# A nanobody interface on a putative pre-16S rRNA nuclease

A phenylalanine, set in a loop just beyond two consecutive leucines, distinguished the site studied on this bacterial putative pre-16S rRNA nuclease. All structures and effects on binding described here were predicted computationally, and none was measured.

Target sequence: MQEYSRLVGIDVGIKRIGIAQTDLLKTFSSPVGTYSPEQVFARLEGIVSESKVQAFIVGWPLQPDGSEGDTATMVQSFIDRLSATFPTIPIHKVDERYSSNEAMGLMIDAGLKRKKRKQKESVDRIAAAIILQRYLEENHS

Starting nanobody (VHH): QLQLVESGGGLVQAGGSMRLSCAASRNIIKYGMGWHRQAPGKQRELVAKIGGRITFYADSVKGRFTISRDNTKNTVYLQMNSLKVEDTAVYYCAASSGDDNSVYWGQGTQVTVSS

Predicted complex (target, then binder):
Amino acid sequence: MQEYSRLVGIDVGIKRIGIAQTDLLKTFSSPVGTYSPEQVFARLEGIVSESKVQAFIVGWPLQPDGSEGDTATMVQSFIDRLSATFPTIPIHKVDERYSSNEAMGLMIDAGLKRKKRKQKESVDRIAAAIILQRYLEENHS
Amino acid sequence: QLQLVESGGGLVQAGGSMRLSCAASRNIIKYGMGWHRQAPGKQRELVAKIGGRITFYADSVKGRFTISRDNTKNTVYLQMNSLKVEDTAVYYCAASSGDDNSVYWGQGTQVTVSS
Repeated sequence: MQEYSRLVGIDVGIKRIGIAQTDLLKTFSSPVGTYSPEQVFARLEGIVSESKVQAFIVGWPLQPDGSEGDTATMVQSFIDRLSATFPTIPIHKVDERYSSNEAMGLMIDAGLKRKKRKQKESVDRIAAAIILQRYLEENHS
Repeated sequence: QLQLVESGGGLVQAGGSMRLSCAASRNIIKYGMGWHRQAPGKQRELVAKIGGRITFYADSVKGRFTISRDNTKNTVYLQMNSLKVEDTAVYYCAASSGDDNSVYWGQGTQVTVSS
């Protein structure tokens, strides 16, 4: 009884954490919102309680040489808490740094409008959705 | 509530082609759409799905079936070519969105492929 479940995408930042989710057929991703570290787990608990979640898809920061940077420790801490909070839901790390150049260009092009402040909040929310959309395209086609 | 009605099924000889349609009662632009099938004595299985930039096909139908959608007509299609006897099943249209906590299903249309 597996087949109708969501994937949840997470873009972990220092101050803000972006969340996106798929539909139950896993055909596209949609932004859920951007949350502080203090608020995000309540929202994730809500998502998990409202529908079946097949996996969390978490963006993983890598340096150009493939080594892990300082932000990797922060993301790992988030993953550890996520695993402890939802022990039955698998977590997949995805390397967003190398695979997101074209997605970043699209976000920059879409965000070149006159309202750069709103662009940053929109970019954070869109980033989680793009991480999740790329995962869908790579793992379902 | 979203209602889905399949049409286009029937009897076809192996090697033949058939196109299924699924008419939705509302605009489907925010919905992922799919085709599933259930053969006698088997569980329902995914055949194809479409949404956003994603098109997915089960291995058993890749290269033979094509899913498409026309959002202006609220309709999803399944073009089935090079049909085989093992494609015989009831075919169901399905829809979901990120906002809904369930999948919407049609009543199904029978496809029978004779040798």

Residues were numbered sequentially along each chain, not by an antibody scheme. Initially, the binder's CDR2 lay against target L25 to T27, L136, E137 and H140, while CDR3 met target Y4, R6, Q21 and D23 to L25. Each design was compared with the parent, the best design up to that point.

## The CDR loops around target T27 and F28

According to the prediction, the CDR2 variant G52->R bound better than the starting design. The glycine had only grazed target T27 and F28. The arginine lay against F28, hydrogen-bonded to the backbone of target S29 and formed a salt bridge with target D109. A long, positively charged side chain apparently suited this pairing of an aromatic ring and an acid. The design became the parent.

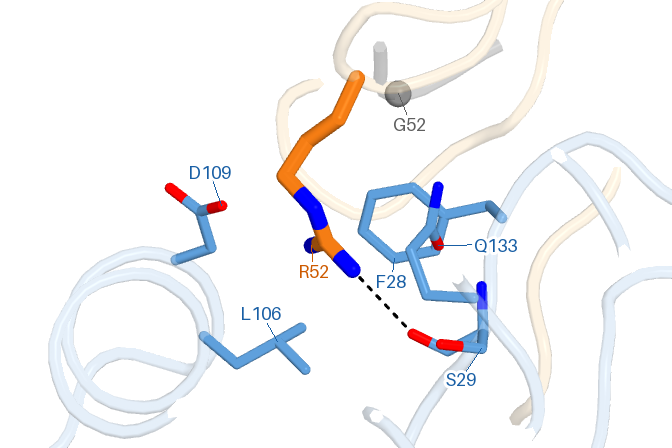
G52->R near target F28, S29 and D109, with the old side chain in gray, the new one in orange and target residues in blue. These views use one predicted model apiece and draw its polar contacts as dashes; only those that persist from model to model count as bonds in the text.

Once G32->L in CDR1 and G98->R in CDR3 were introduced, predicted binding became far looser. Binder G32 had sat close to target D23, L25, T27 and F28, and the backbone of G98 had hydrogen-bonded to target R6 and Q21. The variant could not be placed reliably. Crowding was plausible, but neither substitution could be blamed individually.

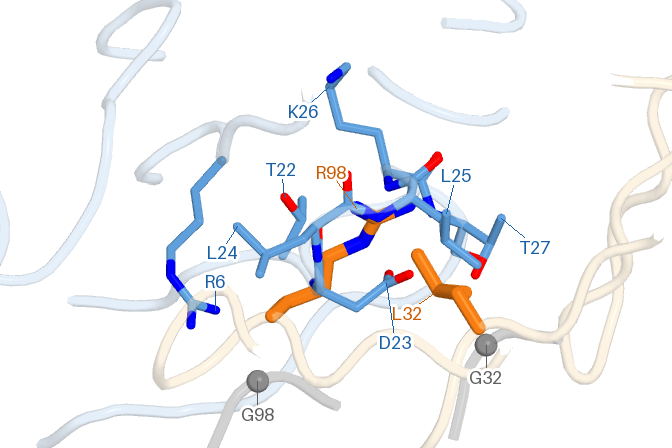
G32->L and G98->R laid onto the parent's pose, near target R6 and T22 to T27.

With K49->D and G51->N in CDR2, the modelled complex weakened greatly. Binder D49 stayed against target T27 and hydrogen-bonded to target H140, but lacked the lysine's bond to the target L25 backbone. Binder N51 rested on target F28, whereas the glycine had brushed T27. The pose shifted, and despite new contacts elsewhere, binder R52 lost its hold on target F28 and S29.

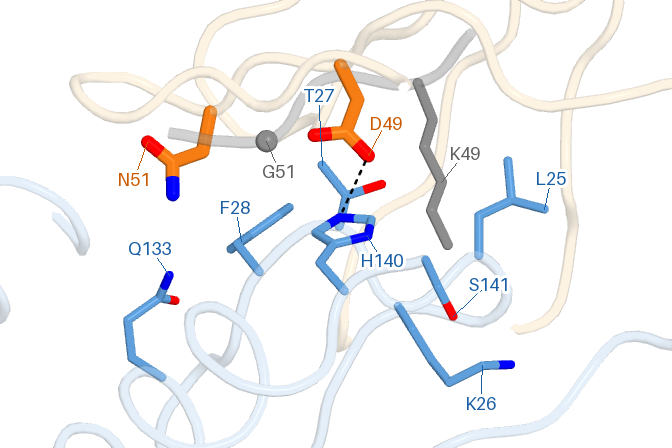
K49->D and G51->N beside target L25 to F28 and H140.

The single variant K49->I was predicted to bind far worse than the parent. Isoleucine preserved the packing against target T27 but not the hydrogen bond to L25, and binder R52 again lost target F28 and S29. Lysine can donate a hydrogen bond to a backbone carbonyl, whereas aspartate and isoleucine side chains cannot, which may account for both results. K49 was retained.

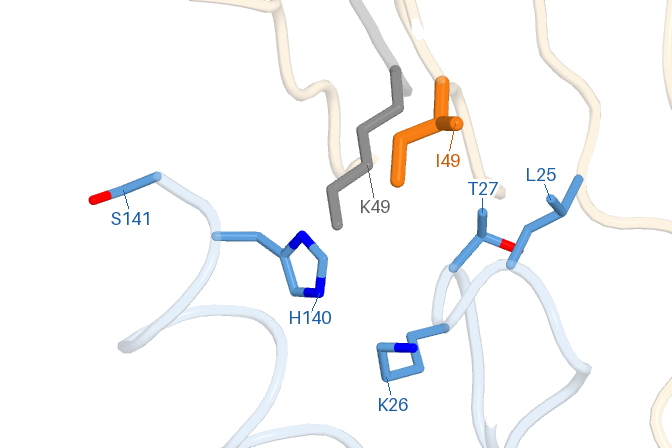
K49->I beside target L25, K26, T27 and H140.

## CDR3 at target D23 to L25, and the CDR1 edge

After the CDR3 substitutions S96->H and G98->Q, the binder was expected to hold the target far more loosely. Binder S96 had nestled against target L24 and L25, hydrogen-bonding to the L24 backbone, while G98 had bonded to target R6 and Q21. No dependable pose emerged. Either larger side chain might have obstructed this close approach.

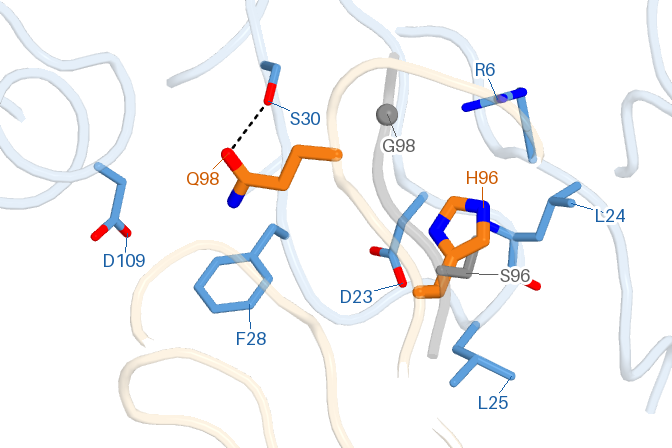
S96->H and G98->Q with target R6, D23 to L25, F28 and S30.

The CDR1 substitution I29->R left the computed strength of the complex about the same. The isoleucine had only skimmed target F28, and the arginine found no consistent partner, suggesting a peripheral position. The parent was kept.

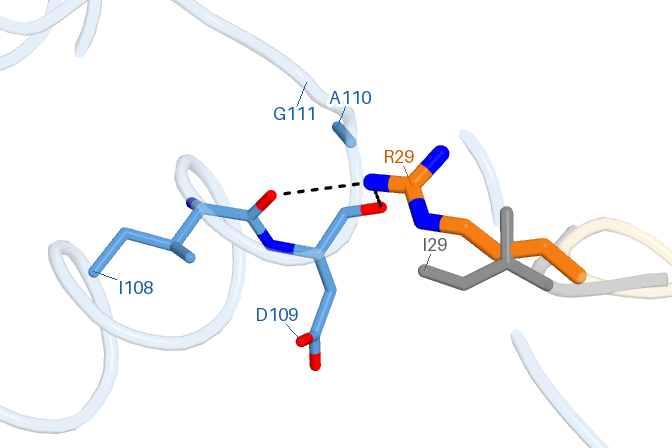
I29->R with target I108 to G111.

According to the prediction, the neighbouring variant K30->L bound much like the parent. Lysine had made glancing contact with target F28 and A110, and leucine did likewise with F28 and D109. The positive charge therefore seemed dispensable, although the substitution was not carried forward.

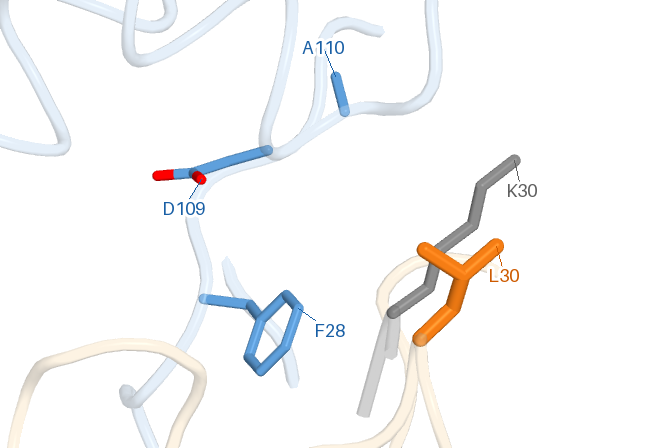
K30->L near target F28, D109 and A110.

Once K30->D was combined with S96->F, modelled binding became far looser. The parent's marginal contacts at binder K30 and close ones between S96 and target L24 and L25 gave way to an uncertain pose. The tolerance of leucine at position 30 cast suspicion on the bulky phenylalanine, although an aspartate near target D109 could also have been unfavorable.

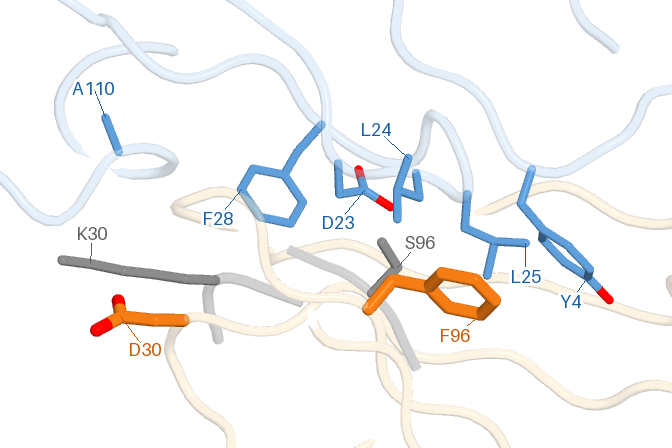
K30->D and S96->F with target D23 to L25, F28 and A110.

With S96->A, the predicted complex remained about as stable as before. Alanine still touched target L25 but gave up the packing and hydrogen bond with L24, and binder R52 lost its bond to the target S29 backbone. Neither hydrogen bond appeared essential. Serine stayed in the parent.

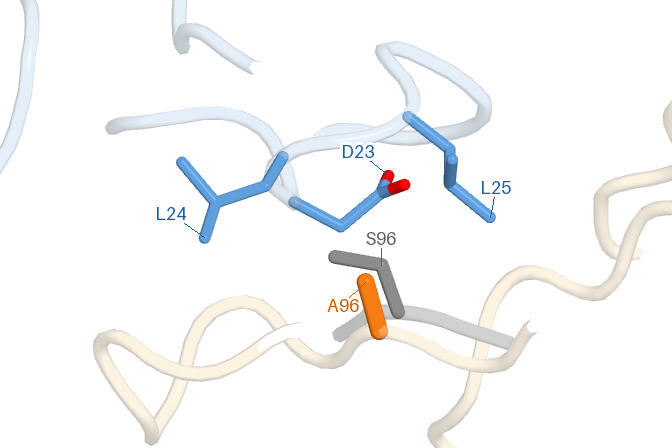
S96->A beside target D23, L24 and L25.

The S96->K variant was predicted to bind far worse than the parent. Where serine had fitted against target L24 and L25, lysine yielded no trustworthy placement. Size offered the simplest explanation, since serine and alanine were accommodated, whereas every design with histidine, phenylalanine or lysine here fared badly.

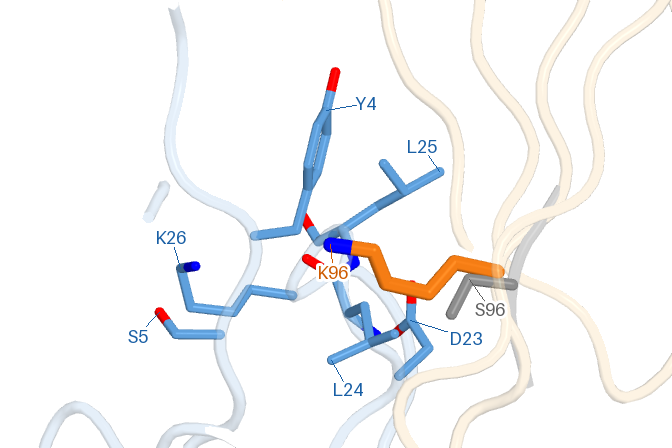
S96->K laid onto the parent's pose, near target Y4 and D23 to K26.

When G32->Y in CDR1 was paired with V103->L in CDR3, computed binding loosened sharply. Binder G32 had lightly touched the target loop between D23 and F28, and V103 had rested on target Y4 and L24. The variant's pose was unresolved. Both designs that enlarged position 32 had thus suffered, hinting at limited room, though neither changed it alone.

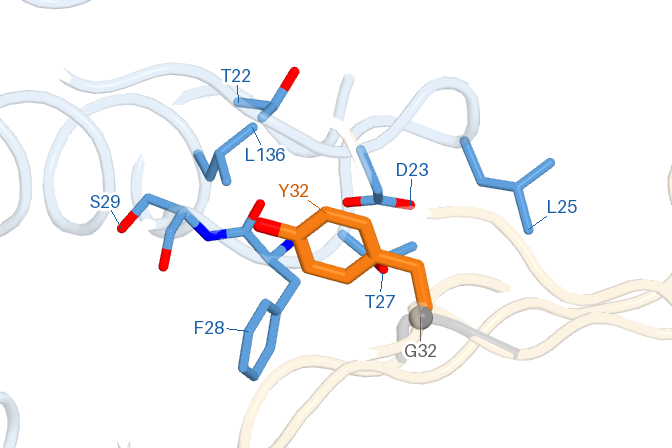
G32->Y laid onto the parent's pose, near target D23, L25, T27 and F28.

## CDR3 and CDR1 along target Q21 to S30

Owing to A94->Y and D100->E together, both in CDR3, the modelled complex strengthened. Alanine had scarcely reached target L25, whereas tyrosine packed against it and hydrogen-bonded to target T27, matching a ring and a hydroxyl to neighbouring nonpolar and polar groups. Binder E100 kept the aspartate's backbone bond to target R6. Nearby, binder S96 exchanged its contacts with target L24 for a hydrogen bond to D23, and binder K49 gained one to the target K26 backbone. The contacts pointed toward the tyrosine, but the substitutions were not separated, and both entered the parent.

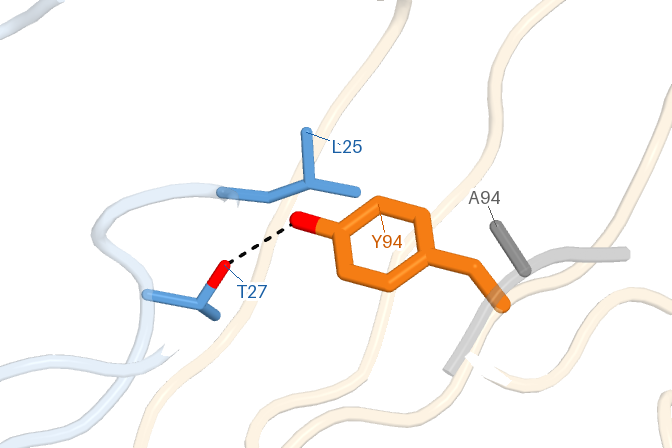
A94->Y beside target L25 and T27.

According to the prediction, the G98->V variant bound better than this new parent. Glycine had offered backbone hydrogen bonds to target Q21 and S30. Valine bonded through its backbone to target R6 and Q21 and added packing against Q21, T22, F28 and S30. Binder R52 also gained hydrogen bonds to target S30 and D109. The compact, branched side chain probably filled space that glycine left empty. The longer arginine and glutamine might not have fitted, but they had appeared only alongside other substitutions. V98 was carried forward.

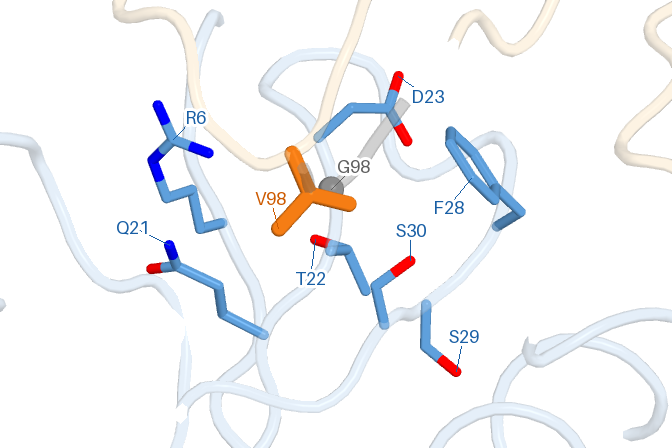
G98->V among target R6, Q21, T22, F28 and S30.

Once K30->W was introduced in CDR1, the binder was expected to bind more loosely. Tryptophan, like lysine, merely brushed target F28, and binder K49 and F56 even gained contacts. The contacts did not explain the decline, and K30 was kept.

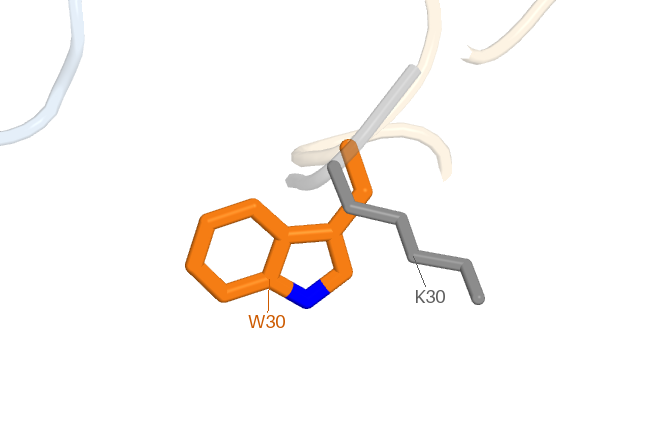
K30->W, with no target residue close enough to be drawn.

Owing to Y94->L in CDR3, the predicted complex weakened. Leucine packed against target Y4 and L25 but could not reproduce the tyrosine's hydrogen bond to T27. Among other rearrangements, binder H36 gained a hydrogen bond to target E3, while R52 lost its bond to target S30 and its backbone bond to D109. Nonpolar packing alone seemed an incomplete replacement, and Y94 was retained.

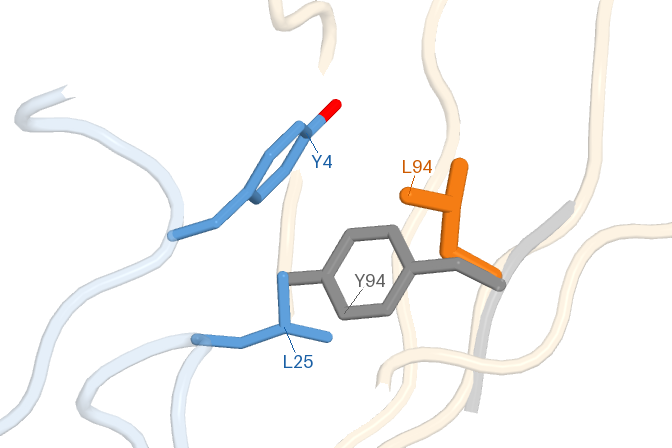
Y94->L near target Y4 and L25, with the parent laid onto the new pose.

## The interface as a whole

The best design combined G52->R, A94->Y, G98->V and D100->E. It had a confidently modelled interface and was predicted to bind far better than the starting nanobody.

Its sequence: QLQLVESGGGLVQAGGSMRLSCAASRNIIKYGMGWHRQAPGKQRELVAKIGRRITFYADSVKGRFTISRDNTKNTVYLQMNSLKVEDTAVYYCYASSVDENSVYWGQGTQVTVSS

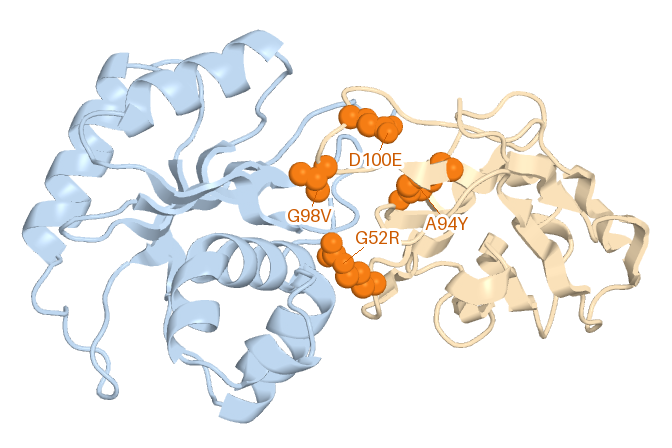
The final complex, with the target in pale blue, the binder in pale orange and side chains differing from the start as orange spheres.

The predictions favored a binder that engaged target Q21 to S30 with both CDR2 and CDR3. In CDR2, they favored a lysine at 49 to hydrogen-bond to the target backbone, and an arginine at 52 to span target F28 and D109. In CDR3, they favored tyrosine at 94 against target L25 and T27, serine or alanine at 96, and a compact valine at 98 whose backbone still reached target R6 and Q21. Binder E100 and N101 also held target R6, and V103 and W105 covered target Y4 and L25, although none was varied alone.

The CDR1 substitutions at 29 and 30 offered no predicted gain. The predictions argued against removing the lysine at 49 and against a large residue at 96, leucine at 94 or tryptophan at 30. Less certainly, because the evidence came from paired substitutions, they also disfavored bulk at 32 and long polar side chains at 98.